# Designing a minibinder for holo-[acyl-carrier-protein] synthase

The target is holo-[acyl-carrier-protein] synthase from an Acidimicrobiaceae bacterium.

Target sequence: MSTRSSILFKVVSIRTGIDILEVHRMRESILRTPNLRERLFFESEISFAYARANPYGALAARFCAKEAAMKALGKGMRGARFREIEVIRLPTGEPTLRFFGGAKETFLELGVVSLSVSMSHSETIASALCAFVIDEEVTPRS

Starting binder sequence: DIEENVKALENMMDEVVEVFLEDHKKDPEKLKLVKKVAKRLKKEHKKKFKENGGDISGLLQIFLSFIEKMQDQVQ

In silico complex, binder last:
Amino acid sequence: MSTRSSILFKVVSIRTGIDILEVHRMRESILRTPNLRERLFFESEISFAYARANPYGALAARFCAKEAAMKALGKGMRGARFREIEVIRLPTGEPTLRFFGGAKETFLELGVVSLSVSMSHSETIASALCAFVIDEEVTPRS
Amino acid sequence: DIEENVKALENMMDEVVEVFLEDHKKDPEKLKLVKKVAKRLKKEHKKKFKENGGDISGLLQIFLSFIEKMQDQVQ
């Protein structure tokens, strides 16, 4: 009987990020320099936003989601470009994130086992929250 | 790494500058202004970013400020 063996615990950690942005800042930036839109957002994000009653609220929320995700990643995004994080929607309609380039490398290195993103906006304020659940390896000590 | 984050910010700012250069490509005086303003604002925003600790969590907020300042001073 080896009941005196060390006990292993599975430990998770949670990394989060939250951001807020005034919708008018996004609106003014895009209206003053329209070509920035495609530089800041993926075509999927633009198409979704412009199908909504408040396109700039939807874009501002997605900008918040990208920043919230960067905060949750926590480490540098080597050679990062602002189009390395995409907000997509699952067939259920639920939002999630897709990562590219340096952001993808950091995401994979963290060992994220679960990801959640939530966005909201009014006419004036947009916000987003991102949470990663990370599977931490625990080594017992004797 | 602070230097990797500063490089990321600089790459993003350079991509924005290219948008402004293209928007004003037919106006030589505006092109001069874009280049002058971009050089100064890139230096200022990199400095501010480093003074704030060079943390990835503030990168996009400083980047958006750079866009707004470019728009204010070029347009």

All structures and binding effects here are computed, not measured, and may be mistaken.

## The third helix and its surroundings

The first mutant changes the binder's leucine 60 to phenylalanine and is predicted to be beneficial. In the binder's third helix, Leu60 lies against the target's Phe63, Lys66, Glu67 and Met70. The ring keeps these neighbors and also reaches the target's Phe82, perhaps filling the greasy patch better, although a backbone hydrogen bond to Glu67 is lost. This becomes the best design so far.

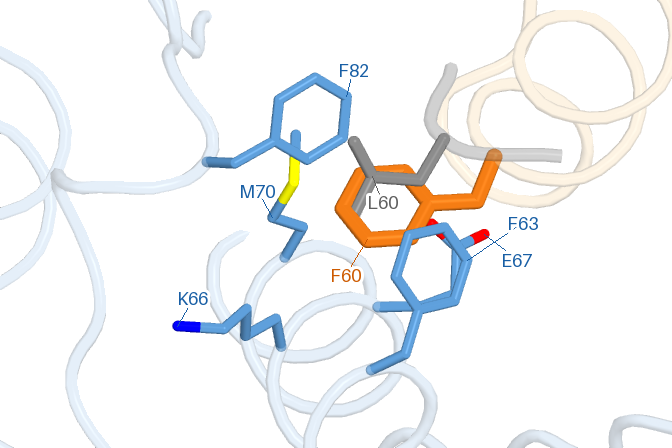
Leucine 60 to phenylalanine near the target's Phe63, Met70 and Phe82, with the old side chain gray, the new one orange and target residues blue. Dashes in these pictures mark polar contacts in a single prediction; the description keeps to bonds found in a majority of the models.

One turn along, leucine 64 to aspartate is computed to be strongly unfavorable. Leu64 rests against the target's Arg25, so an acid might seem a natural partner, but the mutant cannot be placed reliably on the target. The position probably needs nonpolar bulk, which a short, charged side chain cannot supply.

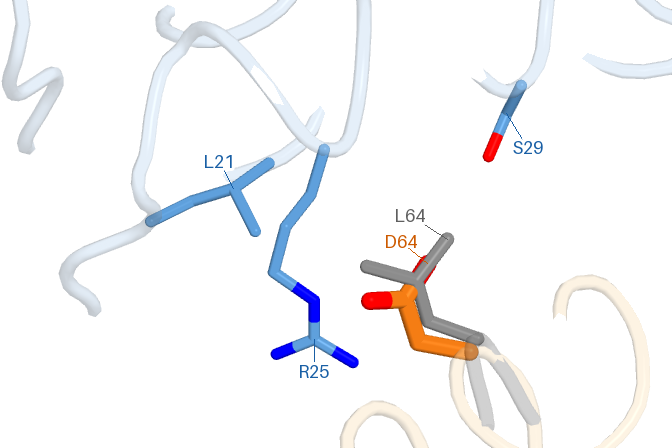
Leucine 64 to aspartate, overlaid on the earlier pose, with the target's Leu21, Arg25 and Ser29.

Phenylalanine 20 to glutamate, in the first helix, is predicted to be neutral. The ring touches the target's Thr33, and the glutamate hydrogen-bonds to it instead, apparently an even trade. Phe20 stays.

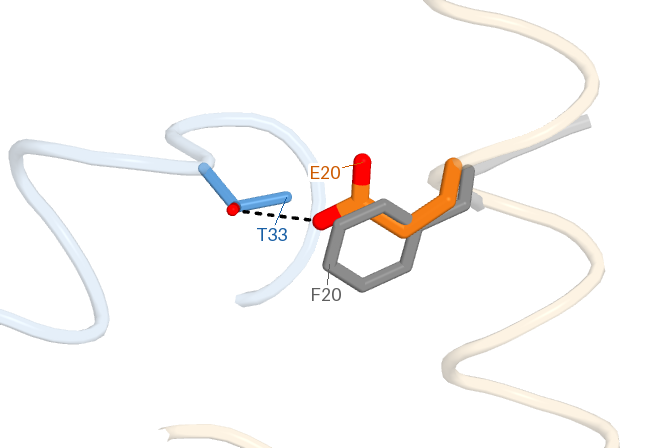
Phenylalanine 20 to glutamate beside the target's Thr33.

Combining aspartate 1 to serine, glutamate 15 to arginine and phenylalanine 63 to tyrosine is expected to hurt badly, leaving no dependable model of the complex. The binder's Asp1 only grazes the target, but its Glu15 forms a salt bridge with the target's Arg81, and its Phe63 sits against the target's Leu40 and Phe82. A positive charge facing arginine or a hydroxyl among nonpolar groups could each be costly.

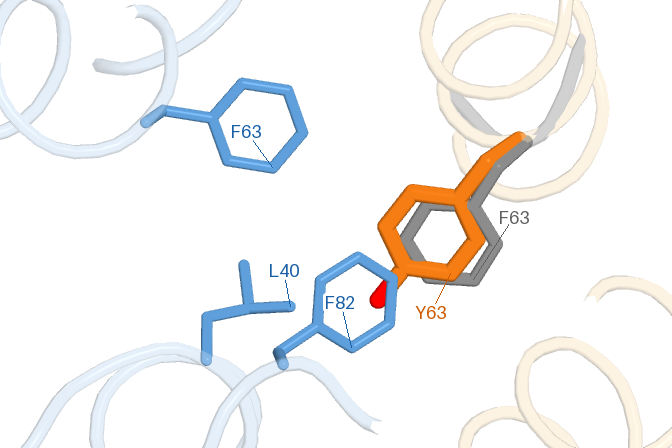
Phenylalanine 63 to tyrosine, overlaid on the earlier pose, with the target's Leu40, Phe63 and Phe82.

Glutamine 71 to glutamate is computed to be unfavorable. Late in the third helix, Gln71 hydrogen-bonds to the target's Ser29, Arg32 and Thr33. Glutamate keeps those partners and adds a salt bridge to Arg32, but the binder's Val16 and Val19 come off the target's Leu36. The amide may fit better because it can donate a hydrogen bond to Ser29's backbone, which a carboxylate cannot.

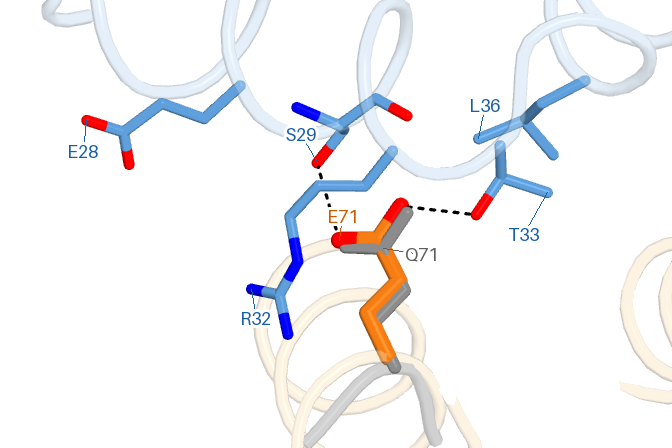
Glutamine 71 to glutamate among the target's Ser29, Arg32, Thr33 and Leu36.

Together, glutamate 4 to aspartate, isoleucine 56 to tryptophan and phenylalanine 60 to leucine are predicted to be neutral. Binder position 4 trades contact with the target's Gly76 for a salt bridge to Arg78. Trp56, in the loop before the third helix, keeps the target's Met70 and Met77, while Leu60 loses Met70 and Phe82. Gains and losses may cancel, and none of these mutations is kept.

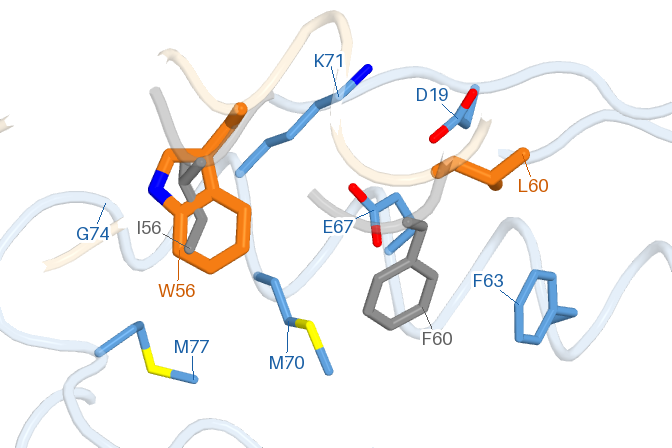
Phenylalanine 60 to leucine and isoleucine 56 to tryptophan, with the target's Phe63, Glu67, Met70 and Met77.

## The binder's two ends and first helix

Glutamine 75 to threonine is expected to make little difference and is set aside. The binder's last residue gives up hydrogen bonds to the target's Thr33 and the backbone of Arg32, leaving only a glancing touch. Bonds at a chain end, easily replaced by water, are probably worth little.

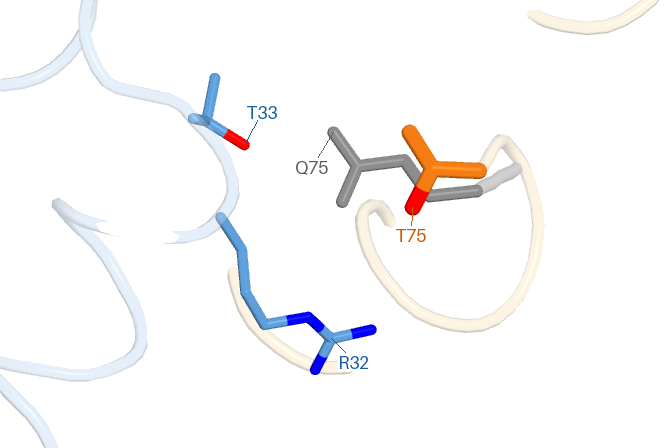
Glutamine 75 to threonine near the target's Arg32 and Thr33.

A mutant with glutamate 4 to leucine, glutamate 15 to alanine and leucine 59 to glutamate is predicted to be highly deleterious. The binder's Leu4 hardly reaches the target, Ala15 cannot keep the salt bridge to the target's Arg81, and Glu59 brings a negative charge close to the target's Glu67. Both electrostatic changes look harmful, though their shares cannot be separated.

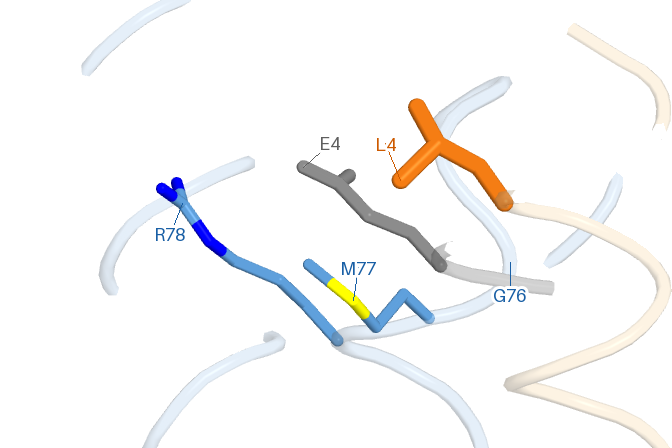
Glutamate 4 to leucine near the target's Gly76, Met77 and Arg78.

Methionine 12 to tyrosine, phenylalanine 60 to leucine and glutamine 73 to glutamate are jointly computed to be favorable. Where the binder's Met12 touches the target's Phe82, Tyr12 also lies against Arg81, and the binder's Asn5 and Asn11 gain hydrogen bonds to the backbone of the target's Met77 and Gly79. Leu60 now covers everything the ring did and regains its backbone bond to the target's Glu67, so the preferred size here seems to depend on context. Position 73 makes no lasting contact. All three mutations enter the best design so far.

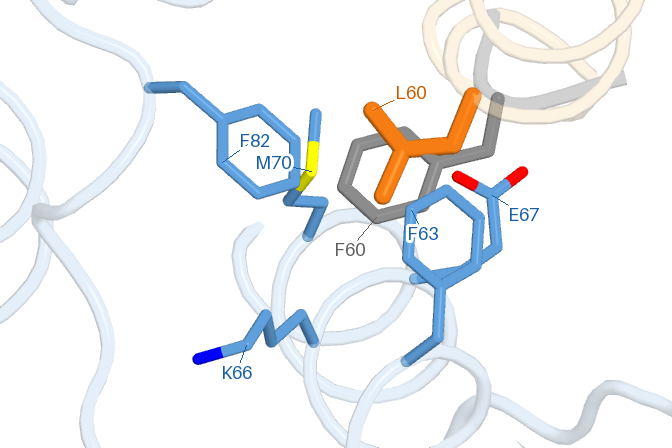
Phenylalanine 60 to leucine with the target's Phe63, Lys66, Glu67, Met70 and Phe82.

## The loop before the third helix and neighboring contacts

Serine 57 to asparagine is expected to hurt considerably. Ser57 nestles against the target's Lys71, whereas asparagine only brushes it. The whole binder shifts, and Asn5 and Asn11 lose their bonds to the target's Met77 and Gly79. This loop position may have room only for something small.

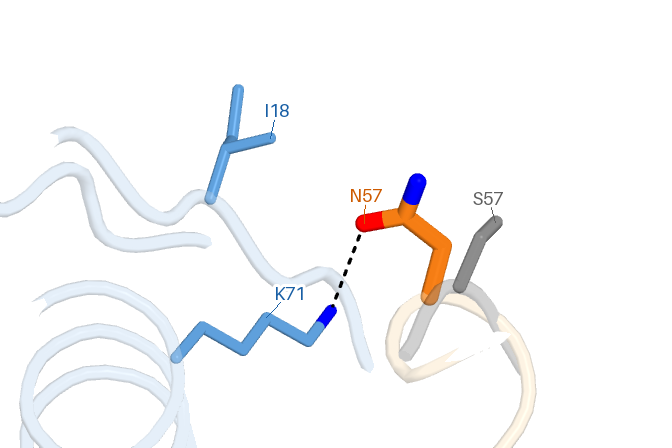
Serine 57 to asparagine near the target's Ile18 and Lys71, with the old binder overlaid on the new pose.

Changing glutamate 15 to methionine, leucine 60 to alanine and leucine 64 to alanine is computed to be very unfavorable, and no convincing binding mode remains. The binder's Leu60 covers the target's Phe63, Met70 and Phe82, and Leu64 covers Leu21 and Arg25. Alanines would likely hollow out this core, but Glu15's side-chain bond to the backbone of the target's Phe82 is removed too, so the cause is uncertain.

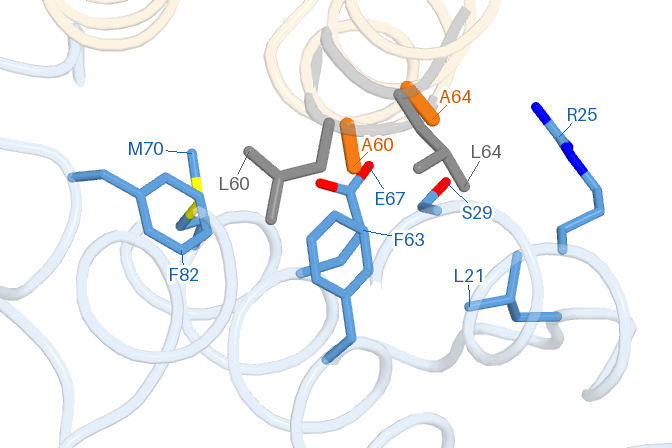
Leucines 60 and 64 to alanine, overlaid on the earlier pose, with the target's Leu21, Arg25, Phe63, Met70 and Phe82.

Isoleucine 56 to tyrosine is predicted to be deleterious. Ile56 sits against the target's Met70 and Met77; tyrosine leaves both for Lys71, and the first helix loses its bonds to Met77 and Gly79. Tryptophan kept both methionines in the earlier neutral combination, so losing them is a likelier problem than size alone.

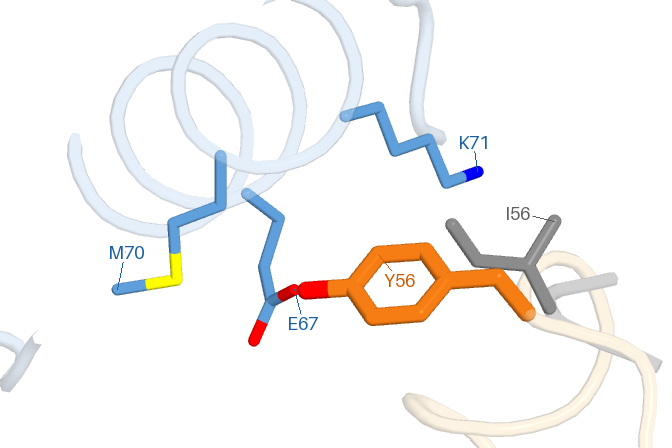
Isoleucine 56 to tyrosine near the target's Glu67, Met70 and Lys71, with the old binder overlaid on the new pose.

## Contacts along the first and third helices

The set of tyrosine 12 to lysine, glutamate 15 to threonine and isoleucine 67 to valine is expected to hurt. The binder's Lys12 finds a salt bridge with the target's Glu67 but leaves Arg81, and Thr15 merely rests on the target's Arg39, without glutamate's hydrogen bonds. Binder position 67 stays marginal. The new ion pair apparently cannot repay the first helix's lost contacts with target residues 77 to 82.

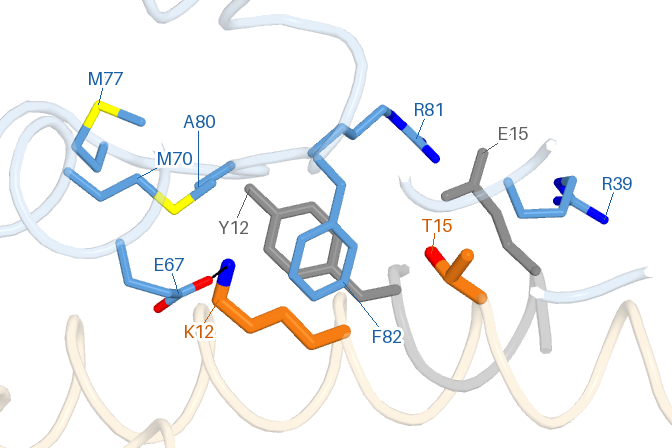
Tyrosine 12 to lysine and glutamate 15 to threonine, with the target's Arg39, Glu67, Arg81 and Phe82.

Glutamate 68 to aspartate is computed to be strongly unfavorable. Both acids form a salt bridge with the target's Arg25, so the local contacts do not explain the result. The shorter reach may tug the binder out of position, since its Asn5 and Glu15 lose bonds to the backbone of the target's Met77 and Phe82.

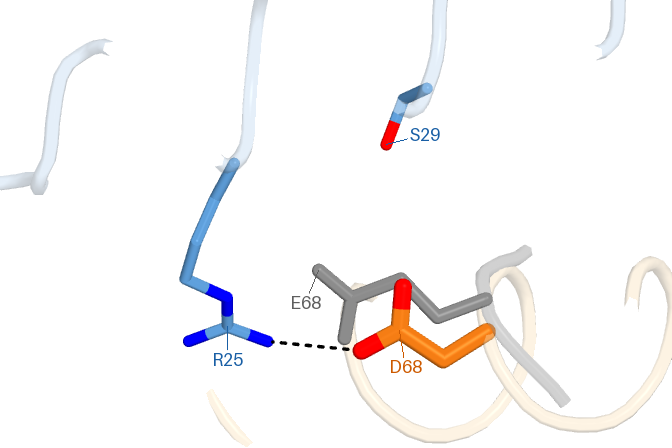
Glutamate 68 to aspartate beside the target's Arg25 and Ser29.

Alanine 8 to arginine is predicted to be deleterious. In the first helix, Ala8 tucks against the target's Met77, while arginine only skims Met70. The binder's Asn5 and Asn11 lose backbone partners and its Ile56 leaves Met77, suggesting that the long side chain pries the surfaces apart.

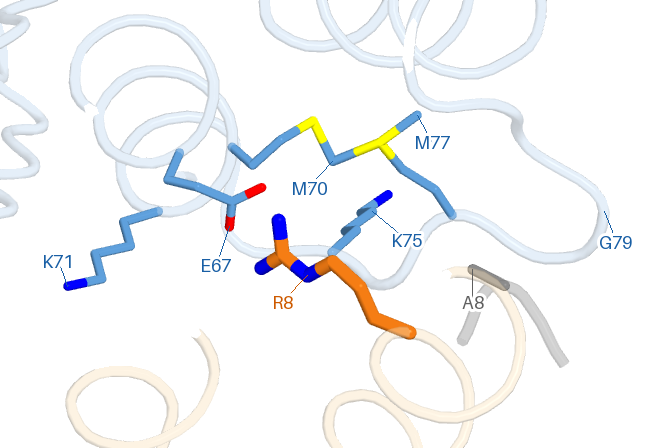
Alanine 8 to arginine near the target's Met70, Met77 and Gly79.

Glutamate 4 to glutamine, valine 19 to isoleucine and glutamate 68 to lysine are together expected to hurt severely. The binder's Gln4 moves from the target's Gly76 to Arg78, and Ile19 retains valine's contacts with the target's Asn35, Leu36 and Arg39. Lys68 forfeits the salt bridge to the target's Arg25 and approaches the like charge of Arg32, making it the main suspect, though it is not tested alone.

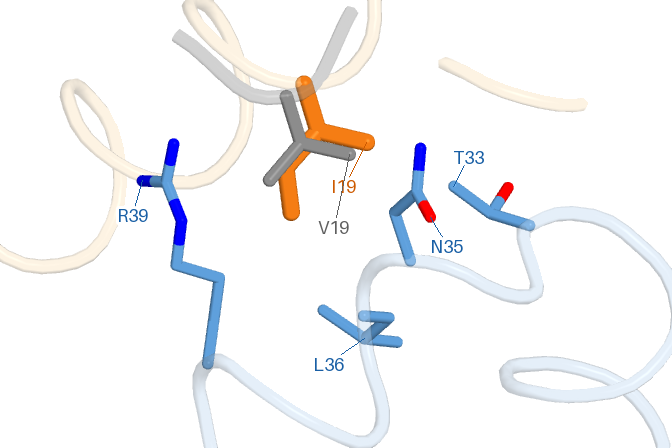
Valine 19 to isoleucine among the target's Thr33, Asn35, Leu36 and Arg39.

Histidine 45 to phenylalanine, glutamine 61 to histidine and phenylalanine 63 to valine are predicted to be beneficial as a group. The binder's Gln61 hydrogen-bonds to the target's Arg25; His61 bonds to Asp19 instead and lies against Leu21 and Glu67. Val63 keeps the target's Phe82 but releases Leu40, and the binder's Glu15 gains a salt bridge to the target's Arg39. Position 45, in the second helix, has no stable target contact. The third helix may seat better, but no single mutation can be credited. This becomes the best design so far.

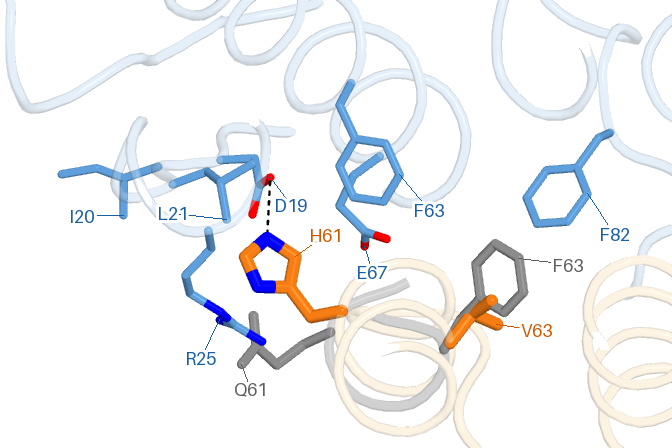
Glutamine 61 to histidine and phenylalanine 63 to valine, with the target's Asp19, Leu21, Arg25, Glu67 and Phe82.

A mutant carrying aspartate 1 to serine, tyrosine 12 to methionine and aspartate 23 to asparagine is computed to be highly unfavorable, with no trustworthy placement on the target. The binder's Asp1 has no steady partner, but Tyr12 now spans the target's Met70, Ala80, Arg81 and Phe82, and Asp23 hydrogen-bonds to the target's Asn35. Methionine served in earlier designs, so the ring may have grown in importance, or removing the acids may contribute.

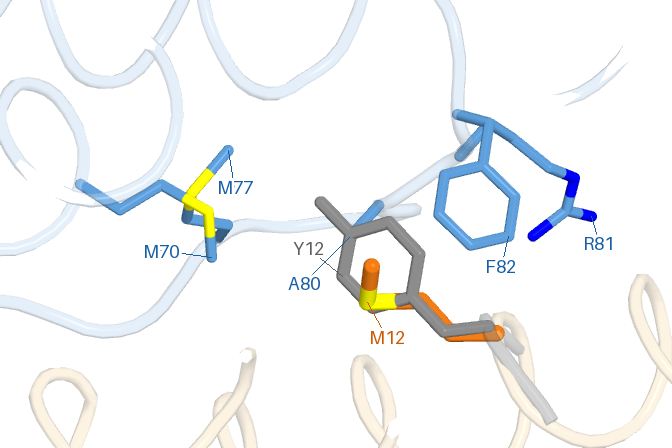
Tyrosine 12 to methionine, overlaid on the earlier pose, with the target's Met70, Ala80, Arg81 and Phe82.

## The whole interface

The best design overall differs from the start by Tyr12, Phe45, His61, Val63 and Glu73, with leucine restored at position 60. It is predicted to be far more favorable than the starting binder, and its interface is modelled with confidence.

Final binder sequence: DIEENVKALENYMDEVVEVFLEDHKKDPEKLKLVKKVAKRLKKEFKKKFKENGGDISGLLHIVLSFIEKMQDEVQ

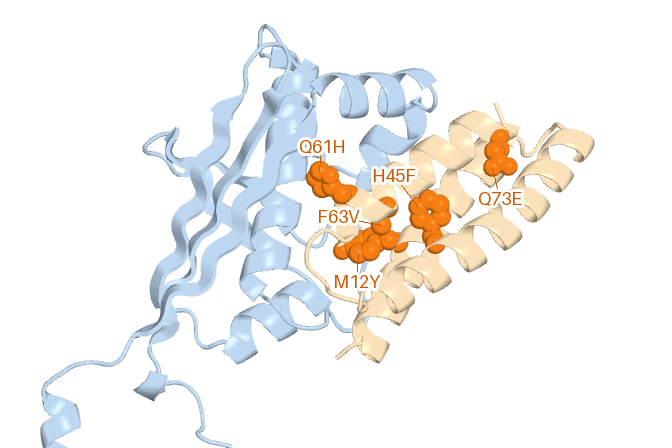
The final complex, with the target pale blue, the binder pale orange and side chains that differ from the start as orange spheres.

The predictions favor a nonpolar core: leucine or phenylalanine at binder position 60 against the target's Phe63 and Met70, leucine at 64 against Leu21 and Arg25, and isoleucine at 56 against Met70 and Met77. Tyr12, His61 and Val63 accompany improvements, though only in combinations.

Around that core, the predictions favor full-length glutamate at binder position 68 for the target's Arg25, and neutral glutamine at 71 for Ser29, Arg32 and Thr33. Glutamate at 15, facing the target's Arg39 and Arg81, also looks worth keeping, since every combination that replaces it fares worse. Binder positions 8 and 57 appear to need small side chains, while 20 and 75 tolerate the changes tried.

The models argue against an acid at 64, tyrosine at 56, and like charges facing the target's arginines or its Glu67. A new salt bridge is no guarantee of better predicted binding, especially when contacts elsewhere loosen.